# Designing a helical minibinder against a Streptomyces peptidase inhibitor

A leucine in one of the target's loops is the landmark of this site, with side chains from the starting binder gathered around it. The target is a peptidase inhibitor from Streptomyces, possibly a single domain of it, and the binder is a 72-residue helical miniprotein. All structures and outcomes here are computer predictions, and none has been checked by experiment.

Target sequence: MKFGTRRSVAVLAAGMGVFAASLSSAPAAQADSLGCPVAYVCFYSADGATTGYFQDITATWQTLSASRGAAAVFNARLRNGALLHFTNGATRCVRPGENRNDLRKIGTVDKIRIVTSDNC

Starting binder: SKLLRAIKEKFEEFNQVVKAVGPKDEKKLVAAFKRVMTEVEAKVGDSDEDKELFEDFEKVMGGFLQMVLSMQ

Modelled complex:
Amino acid sequence: MKFGTRRSVAVLAAGMGVFAASLSSAPAAQADSLGCPVAYVCFYSADGATTGYFQDITATWQTLSASRGAAAVFNARLRNGALLHFTNGATRCVRPGENRNDLRKIGTVDKIRIVTSDNC
Amino acid sequence: SKLLRAIKEKFEEFNQVVKAVGPKDEKKLVAAFKRVMTEVEAKVGDSDEDKELFEDFEKVMGGFLQMVLSMQ
Repeated sequence: MKFGTRRSVAVLAAGMGVFAASLSSAPAAQADSLGCPVAYVCFYSADGATTGYFQDITATWQTLSASRGAAAVFNARLRNGALLHFTNGATRCVRPGENRNDLRKIGTVDKIRIVTSDNC
Repeated sequence: SKLLRAIKEKFEEFNQVVKAVGPKDEKKLVAAFKRVMTEVEAKVGDSDEDKELFEDFEKVMGGFLQMVLSMQ
């Protein structure tokens, strides 16, 4: 089992100065924005605010509006990968239980498709 | 299943802790994480299905905690 990022607790030292400034500007949004209900795929802005929640398995791309250009994503599903599309044509699979906070290094995410496969 | 229902319930409880505590109080977050994992693990039966489902839950909970703490 790759609970795998044993380091999830150990990575706690990272990023403290940067996020402290963000938190002071929007403390309530930080608390609210960090939740992600079971079976949802959740998008977050660079400030940590939740920008969208997605749960539908679809045959076609769902166009992002508030979540367009999101900084991070978390797949809270036990099954079903979330396929992401970026405006530059790149795609990425976010597997069940995976998170990414590097979306903006890839590009501007503009679509999502939750698929039946875990591995897209 | 009984285990899947427990998973949903306890993950929702953990979400409420995250909302109340925020990303900065690692001690409280880790304590709540451990409590949730222990409570769900206690409901895991002997079947391979239950064990696989619990492993999937561990992956989701670990990913969620990692994401929350990375936003400090």

That leucine is the target's L34, in a loop that continues through G35, C36, P37 and V38. The site also includes strand residues Y44, F74, G97 and N99, and another loop carrying A76, L78 and R79. The binder meets this surface mainly with helices 1 and 3. Every mutation is in the binder, and each variant is compared with the baseline, the best design up to that point.

## Helix 3 at the target's aromatic residues

M67F, in helix 3, scores above the starting design. The methionine lies against the target's Y44, F74 and N99; phenylalanine keeps these and adds A72, while the pose shifts and the binder's M71 leaves Y44. A rigid ring probably suits this partly aromatic surface better than a flexible chain does. M67F enters the baseline.

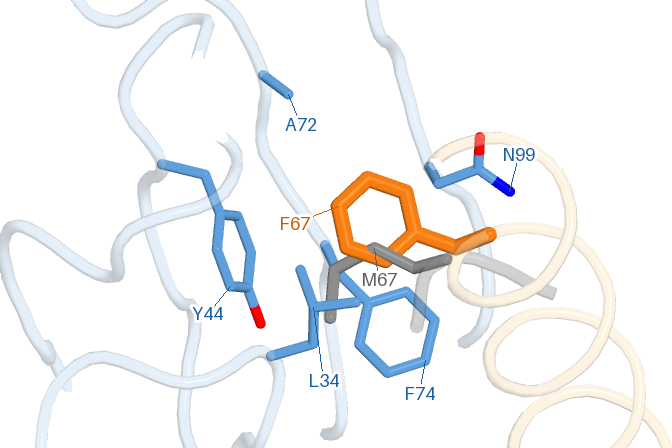
M67F beside target L34, Y44, A72, F74 and N99, with the old side chain gray, the new one orange and target residues blue. Dashes in these pictures mark polar contacts in a single prediction; a bond that most other predictions lack is treated as absent in the text.

F64H, one turn earlier, comes out behind in the prediction. Phenylalanine touches the target's L34, G35 and F74, whereas histidine keeps only F74, and the binder's F11 loses target A76. In this setting the smaller, more polar ring seems to give up packing with nothing in return.

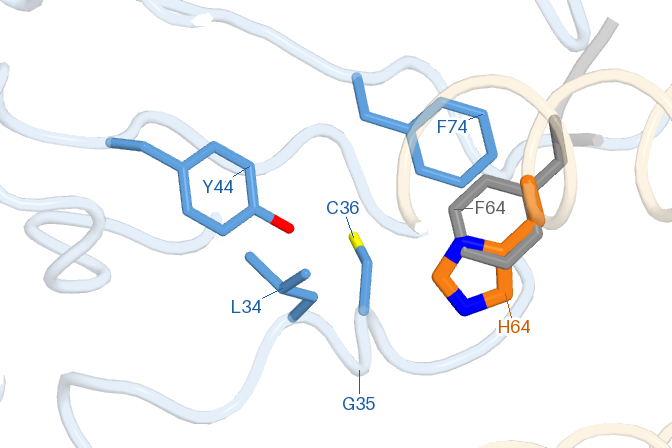
F64H with target L34, G35, C36, Y44 and F74.

## Helix 1 along the leucine loop

V18W scores far below the baseline. Valine rests on the target's L34, but with tryptophan the complex has no reliable predicted arrangement. The large indole may simply not fit beside the leucine.

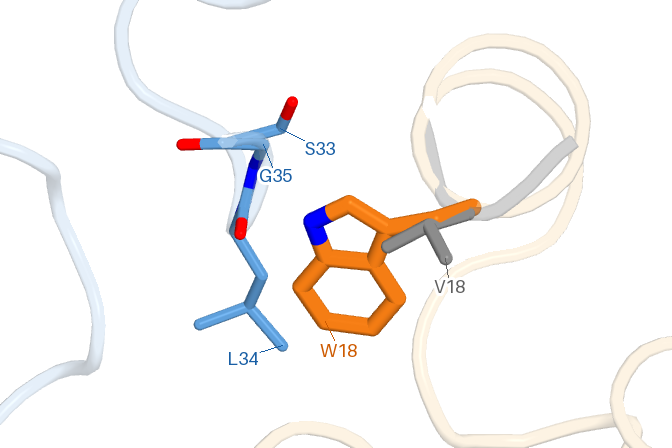
V18W overlaid on the baseline pose, near target S33, L34 and G35.

N15A also falls far behind in the prediction, again without a dependable pose. Asparagine sits against the target's G35 and hydrogen-bonds to the backbone of C36. Alanine has no side-chain amide to make that bond, which plausibly helps fix helix 1 on the loop.

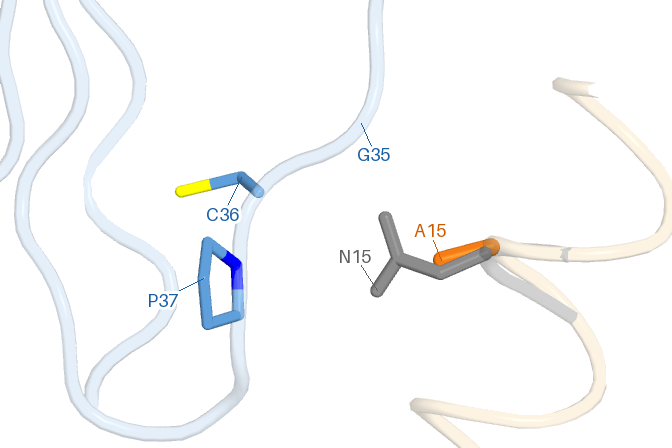
N15A overlaid on the baseline pose, near target G35, C36 and P37.

## Helix 3 beside the target's A76 and G97

V60F scores far below the baseline. In helix 3, valine nestles against the target's A76, L78 and G97, and phenylalanine leaves the binder's placement uncertain. Alanine and glycine let a partner approach close to the backbone, so there may be little room for a ring.

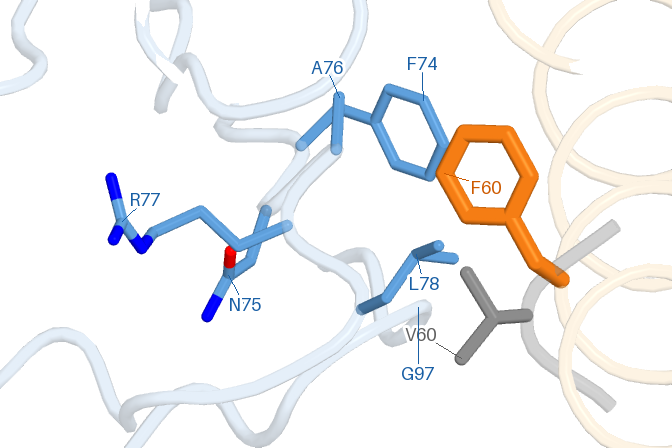
V60F with target F74, A76, L78 and G97.

V60I, a much smaller change, likewise comes out far behind. Isoleucine still reaches the target's L78 and G97 but loses A76. That a single extra methylene costs so much suggests a close fit to valine's size and shape.

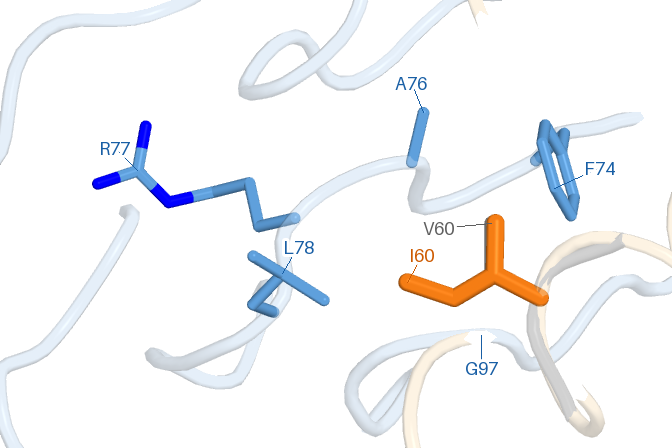
V60I near target A76, L78 and G97, with the old binder overlaid on the new pose.

## Around the target's P37 and V38

F11M in helix 1, together with D56L in helix 3, scores far below the baseline. Phenylalanine covers the target's P37, V38 and A76, while methionine touches only V38. Position 56 moves from target L78 to R79, and the binder's E52 gains a salt bridge to R79. Lost packing at 11 may contribute, but the two effects cannot be separated here.

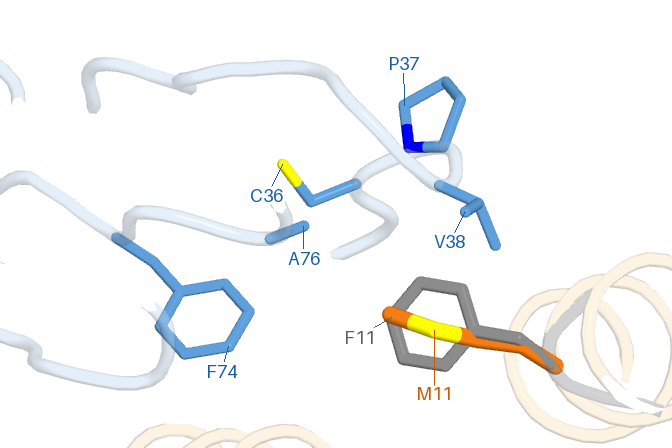
F11M with target P37, V38 and A76.

F11I lands far behind in the prediction. The ring's contacts with the target's P37, V38 and A76 give way to a complex that cannot be placed with confidence. Isoleucine is hydrophobic too, but its short, branched shape may fit this spot poorly.

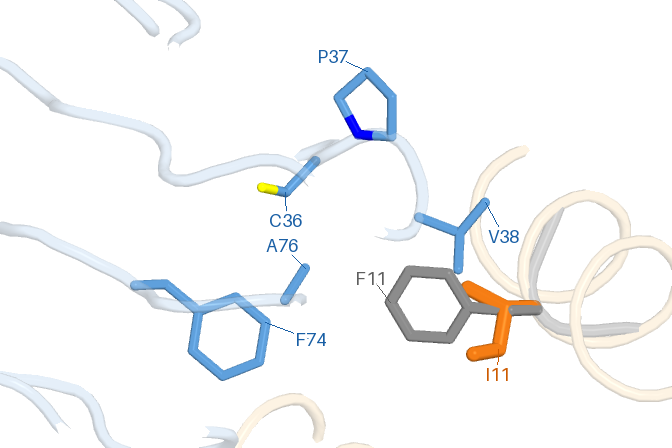
F11I overlaid on the baseline pose, near target P37, V38 and A76.

## Either side of the leucine loop

N15Q scores below the baseline. Glutamine preserves both the contact with target G35 and the hydrogen bond to the C36 backbone. However, the pose shifts: the binder's V18 and P23 leave target L34, and its F11 leaves A76. The longer side chain apparently makes the same bond at the expense of nearby packing.

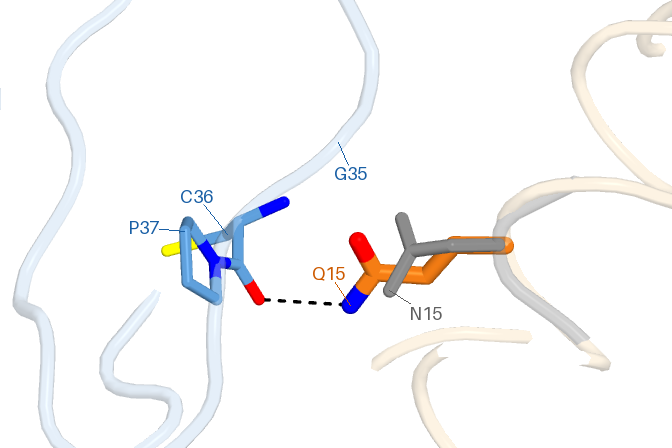
N15Q near target G35, C36 and P37, with the old binder overlaid on the new pose.

M71F, at the end of helix 3, comes out ahead in the prediction. In the baseline, methionine touches only the target's L34; phenylalanine holds that contact and extends to G48. A flat ring can lie close against a glycine, which may explain the gain. M71F is carried forward alongside M67F.

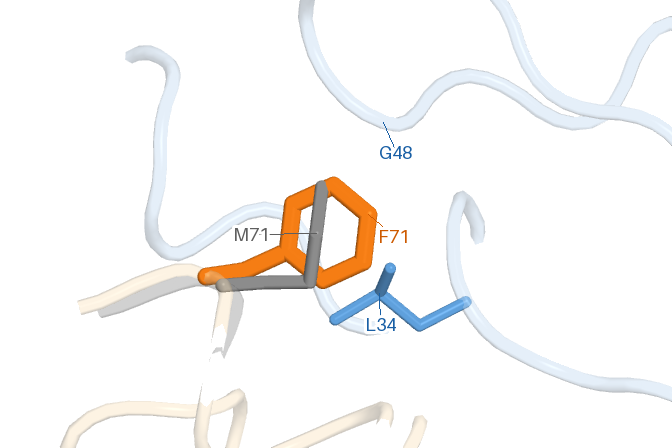
M71F near target L34 and G48, with the old binder overlaid on the new pose.

## Helices 1 and 3 around the target's G35 to V38

F11M with E52K scores below the new baseline. Methionine again keeps the target's V38 and gives up P37 and A76. Position 52, in helix 3, has no lasting target contact as glutamate or lysine. The visible loss is at 11, although the charge reversal could also matter.

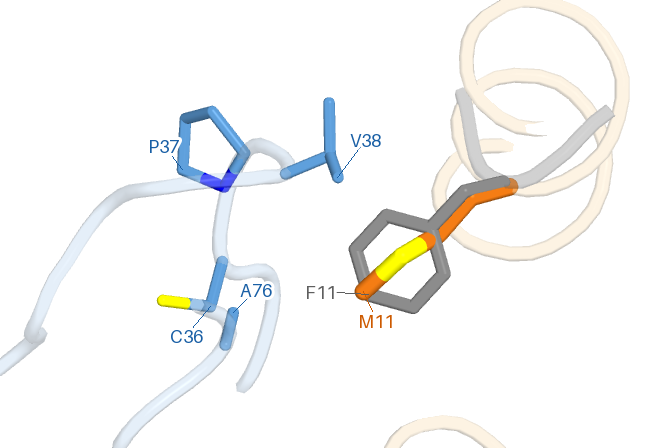
F11M with target C36, P37, V38 and A76.

D56L with F64H comes out behind as well. Leucine touches the target's R79 where aspartate touched L78. Histidine retains F74 but loses L34 and G35, and the binder's F11 slips off target P37. This resembles F64H alone, though D56L may share in the cost.

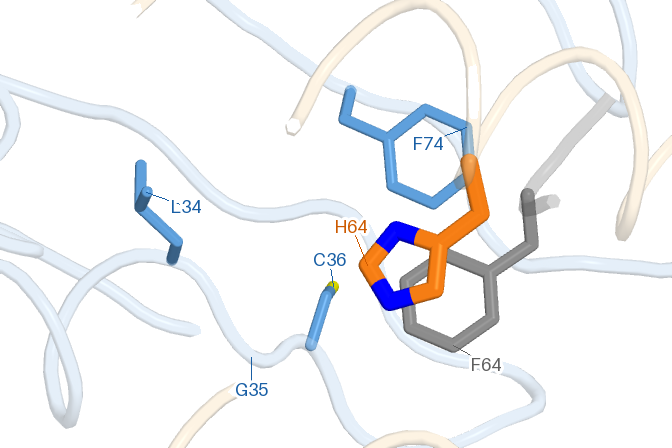
F64H with target L34, G35, C36 and F74.

F11M with F64H scores above the baseline. Methionine still touches only the target's V38, but the pose shifts, and histidine now keeps G35 and F74 while replacing phenylalanine's packing on L34 with a hydrogen bond to its backbone. Possibly the flexible methionine lets the helices settle where histidine can make that bond.

Every earlier variant containing either mutation came out behind, so the gain is best assigned to the pair. Both join the baseline.

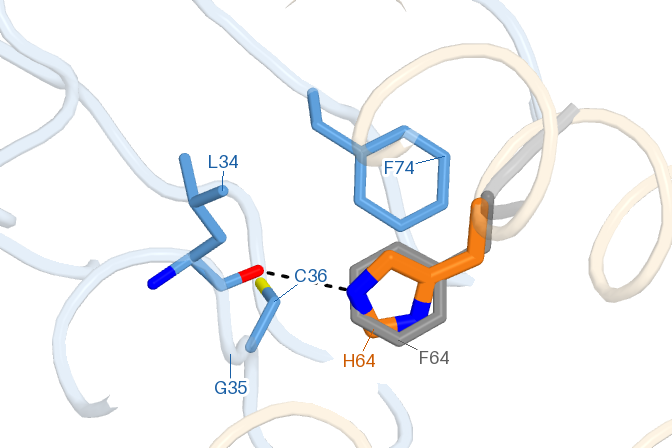
F64H near target L34, G35, C36 and F74, with the old binder overlaid on the new pose.

## The far end of helix 3

F67M with F71A falls far behind in the prediction. In the baseline, F67 spans the target's L34, Y44, A72, F74 and N99, and F71 lies on L34, D47 and G48. Without both rings, no trustworthy pose emerges. This fits their earlier gains, though it does not show which loss matters more.

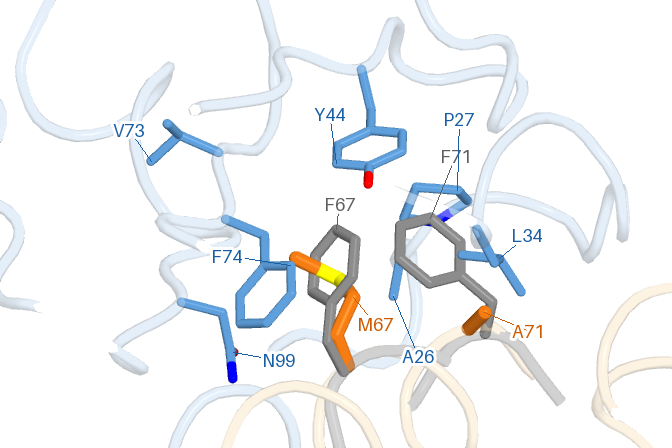
F67M and F71A with target L34, Y44, F74 and N99.

## The rim of the interface

D56L alone scores about level with the baseline. Aspartate now forms a salt bridge with the target's R79; leucine, in a shifted pose, leans on L78 and R79 instead. Nonpolar contact may make up for the lost charge pair. The baseline keeps D56.

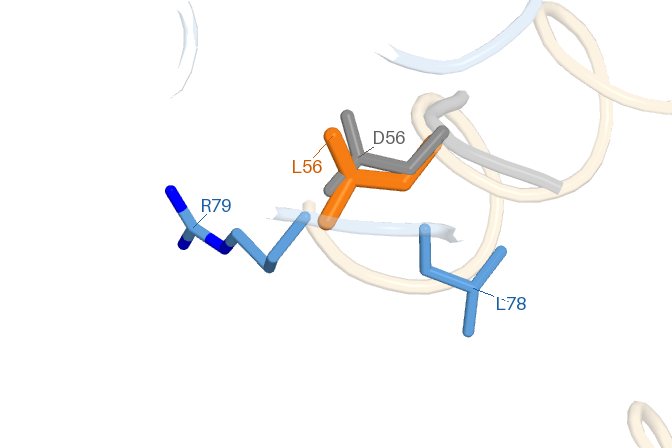
D56L with target L78 and R79.

K8E, in helix 1, makes little difference to the prediction and is not retained. Lysine and glutamate both touch the target's V38, although the pose moves. That contact probably uses the aliphatic part of the side chain, whatever the charge at its tip.

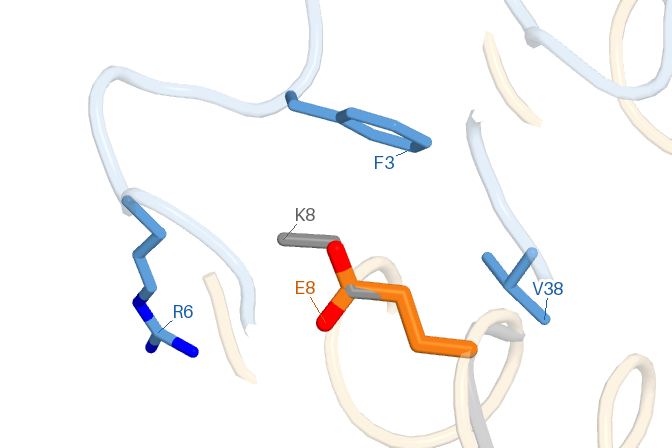
K8E near target F3, R6 and V38, with the old binder overlaid on the new pose.

E12N, a turn further along, also comes out roughly even. Glutamate only grazes the target's P37 and V38, and asparagine, with a shift in pose, grazes V38. There seems to be little to gain or lose, and E12 stays.

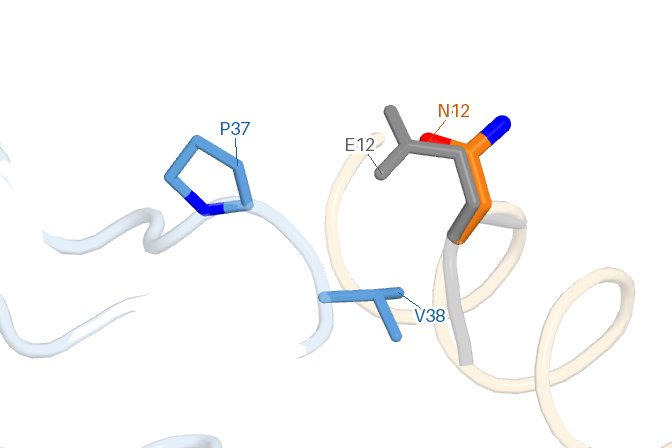
E12N with target P37 and V38.

F33H, in helix 2, scores about the same as the baseline and is left out. F33 touched the target's F3 in the starting design, but by now neither ring has a persistent target contact. The pose shifts, with no apparent cost.

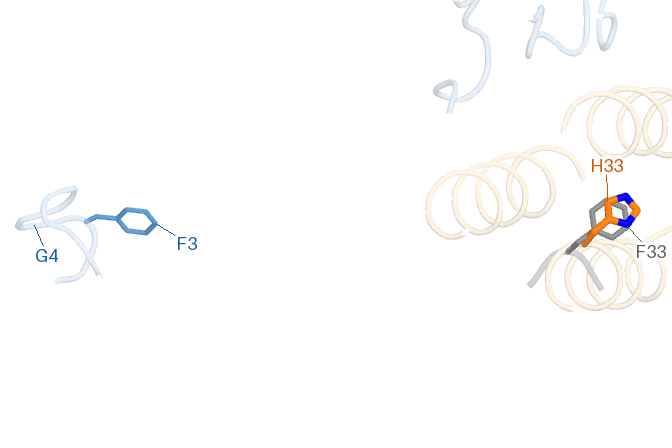
F33H with target F3 and G4.

## Helix 3 between the target's L34 and Y44

F67W comes out far behind in the prediction. Tryptophan keeps the target's Y44, A72, F74 and N99 but loses L34. The pose shifts, and the binder's N15 no longer packs against target C36. The bigger ring probably nudges the binder away from its fit on the leucine loop.

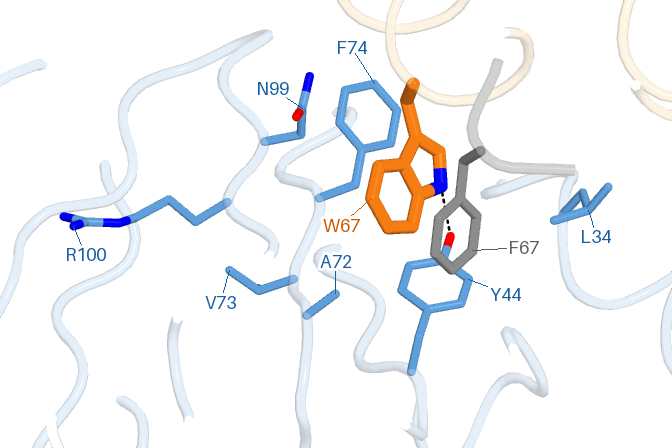
F67W with target L34, Y44, A72, F74 and N99.

## What the target wants

The best design carries F11M, F64H, M67F and M71F. It scores far above the starting design, and its interface is predicted with confidence.

Final binder: SKLLRAIKEKMEEFNQVVKAVGPKDEKKLVAAFKRVMTEVEAKVGDSDEDKELFEDFEKVMGGHLQFVLSFQ

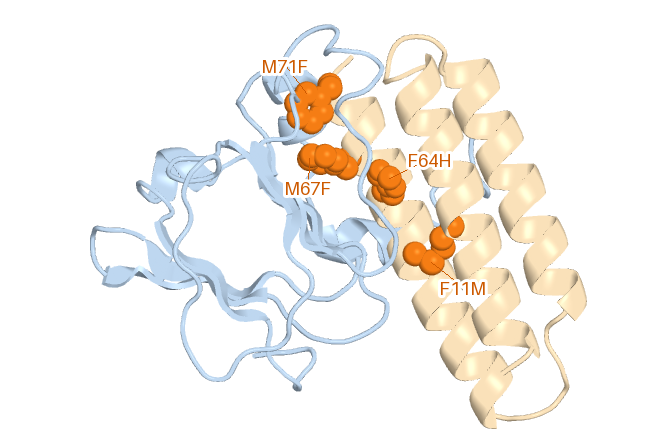
The whole final complex, with the target pale blue, the binder pale orange and side chains that differ from the start as orange spheres.

The predictions favor a binder that surrounds the target's L34 with nonpolar side chains, here V18, P23, F67, V68 and F71. Phenylalanine is preferred at binder position 67, against target Y44 and F74, and at 71, over target G48. Valine suits position 60, close to the target's A76 and G97.

They also favor hydrogen bonds to the backbone of the leucine loop, from the binder's N15 to target C36 and from its H64 to target L34. Histidine at 64 is favored only together with methionine at 11; otherwise phenylalanine fares better at both. Binder positions 8, 12, 33 and 56 tolerate the substitutions tried, even the loss of the salt bridge to target R79.

The changes to avoid, on these predictions, are extra bulk at 18 or 60, tryptophan at 67, isoleucine at 11, a shorter or longer side chain at 15, and removal of both rings at 67 and 71. At the center of this site, matching size and shape appears to matter more than adding hydrophobic surface.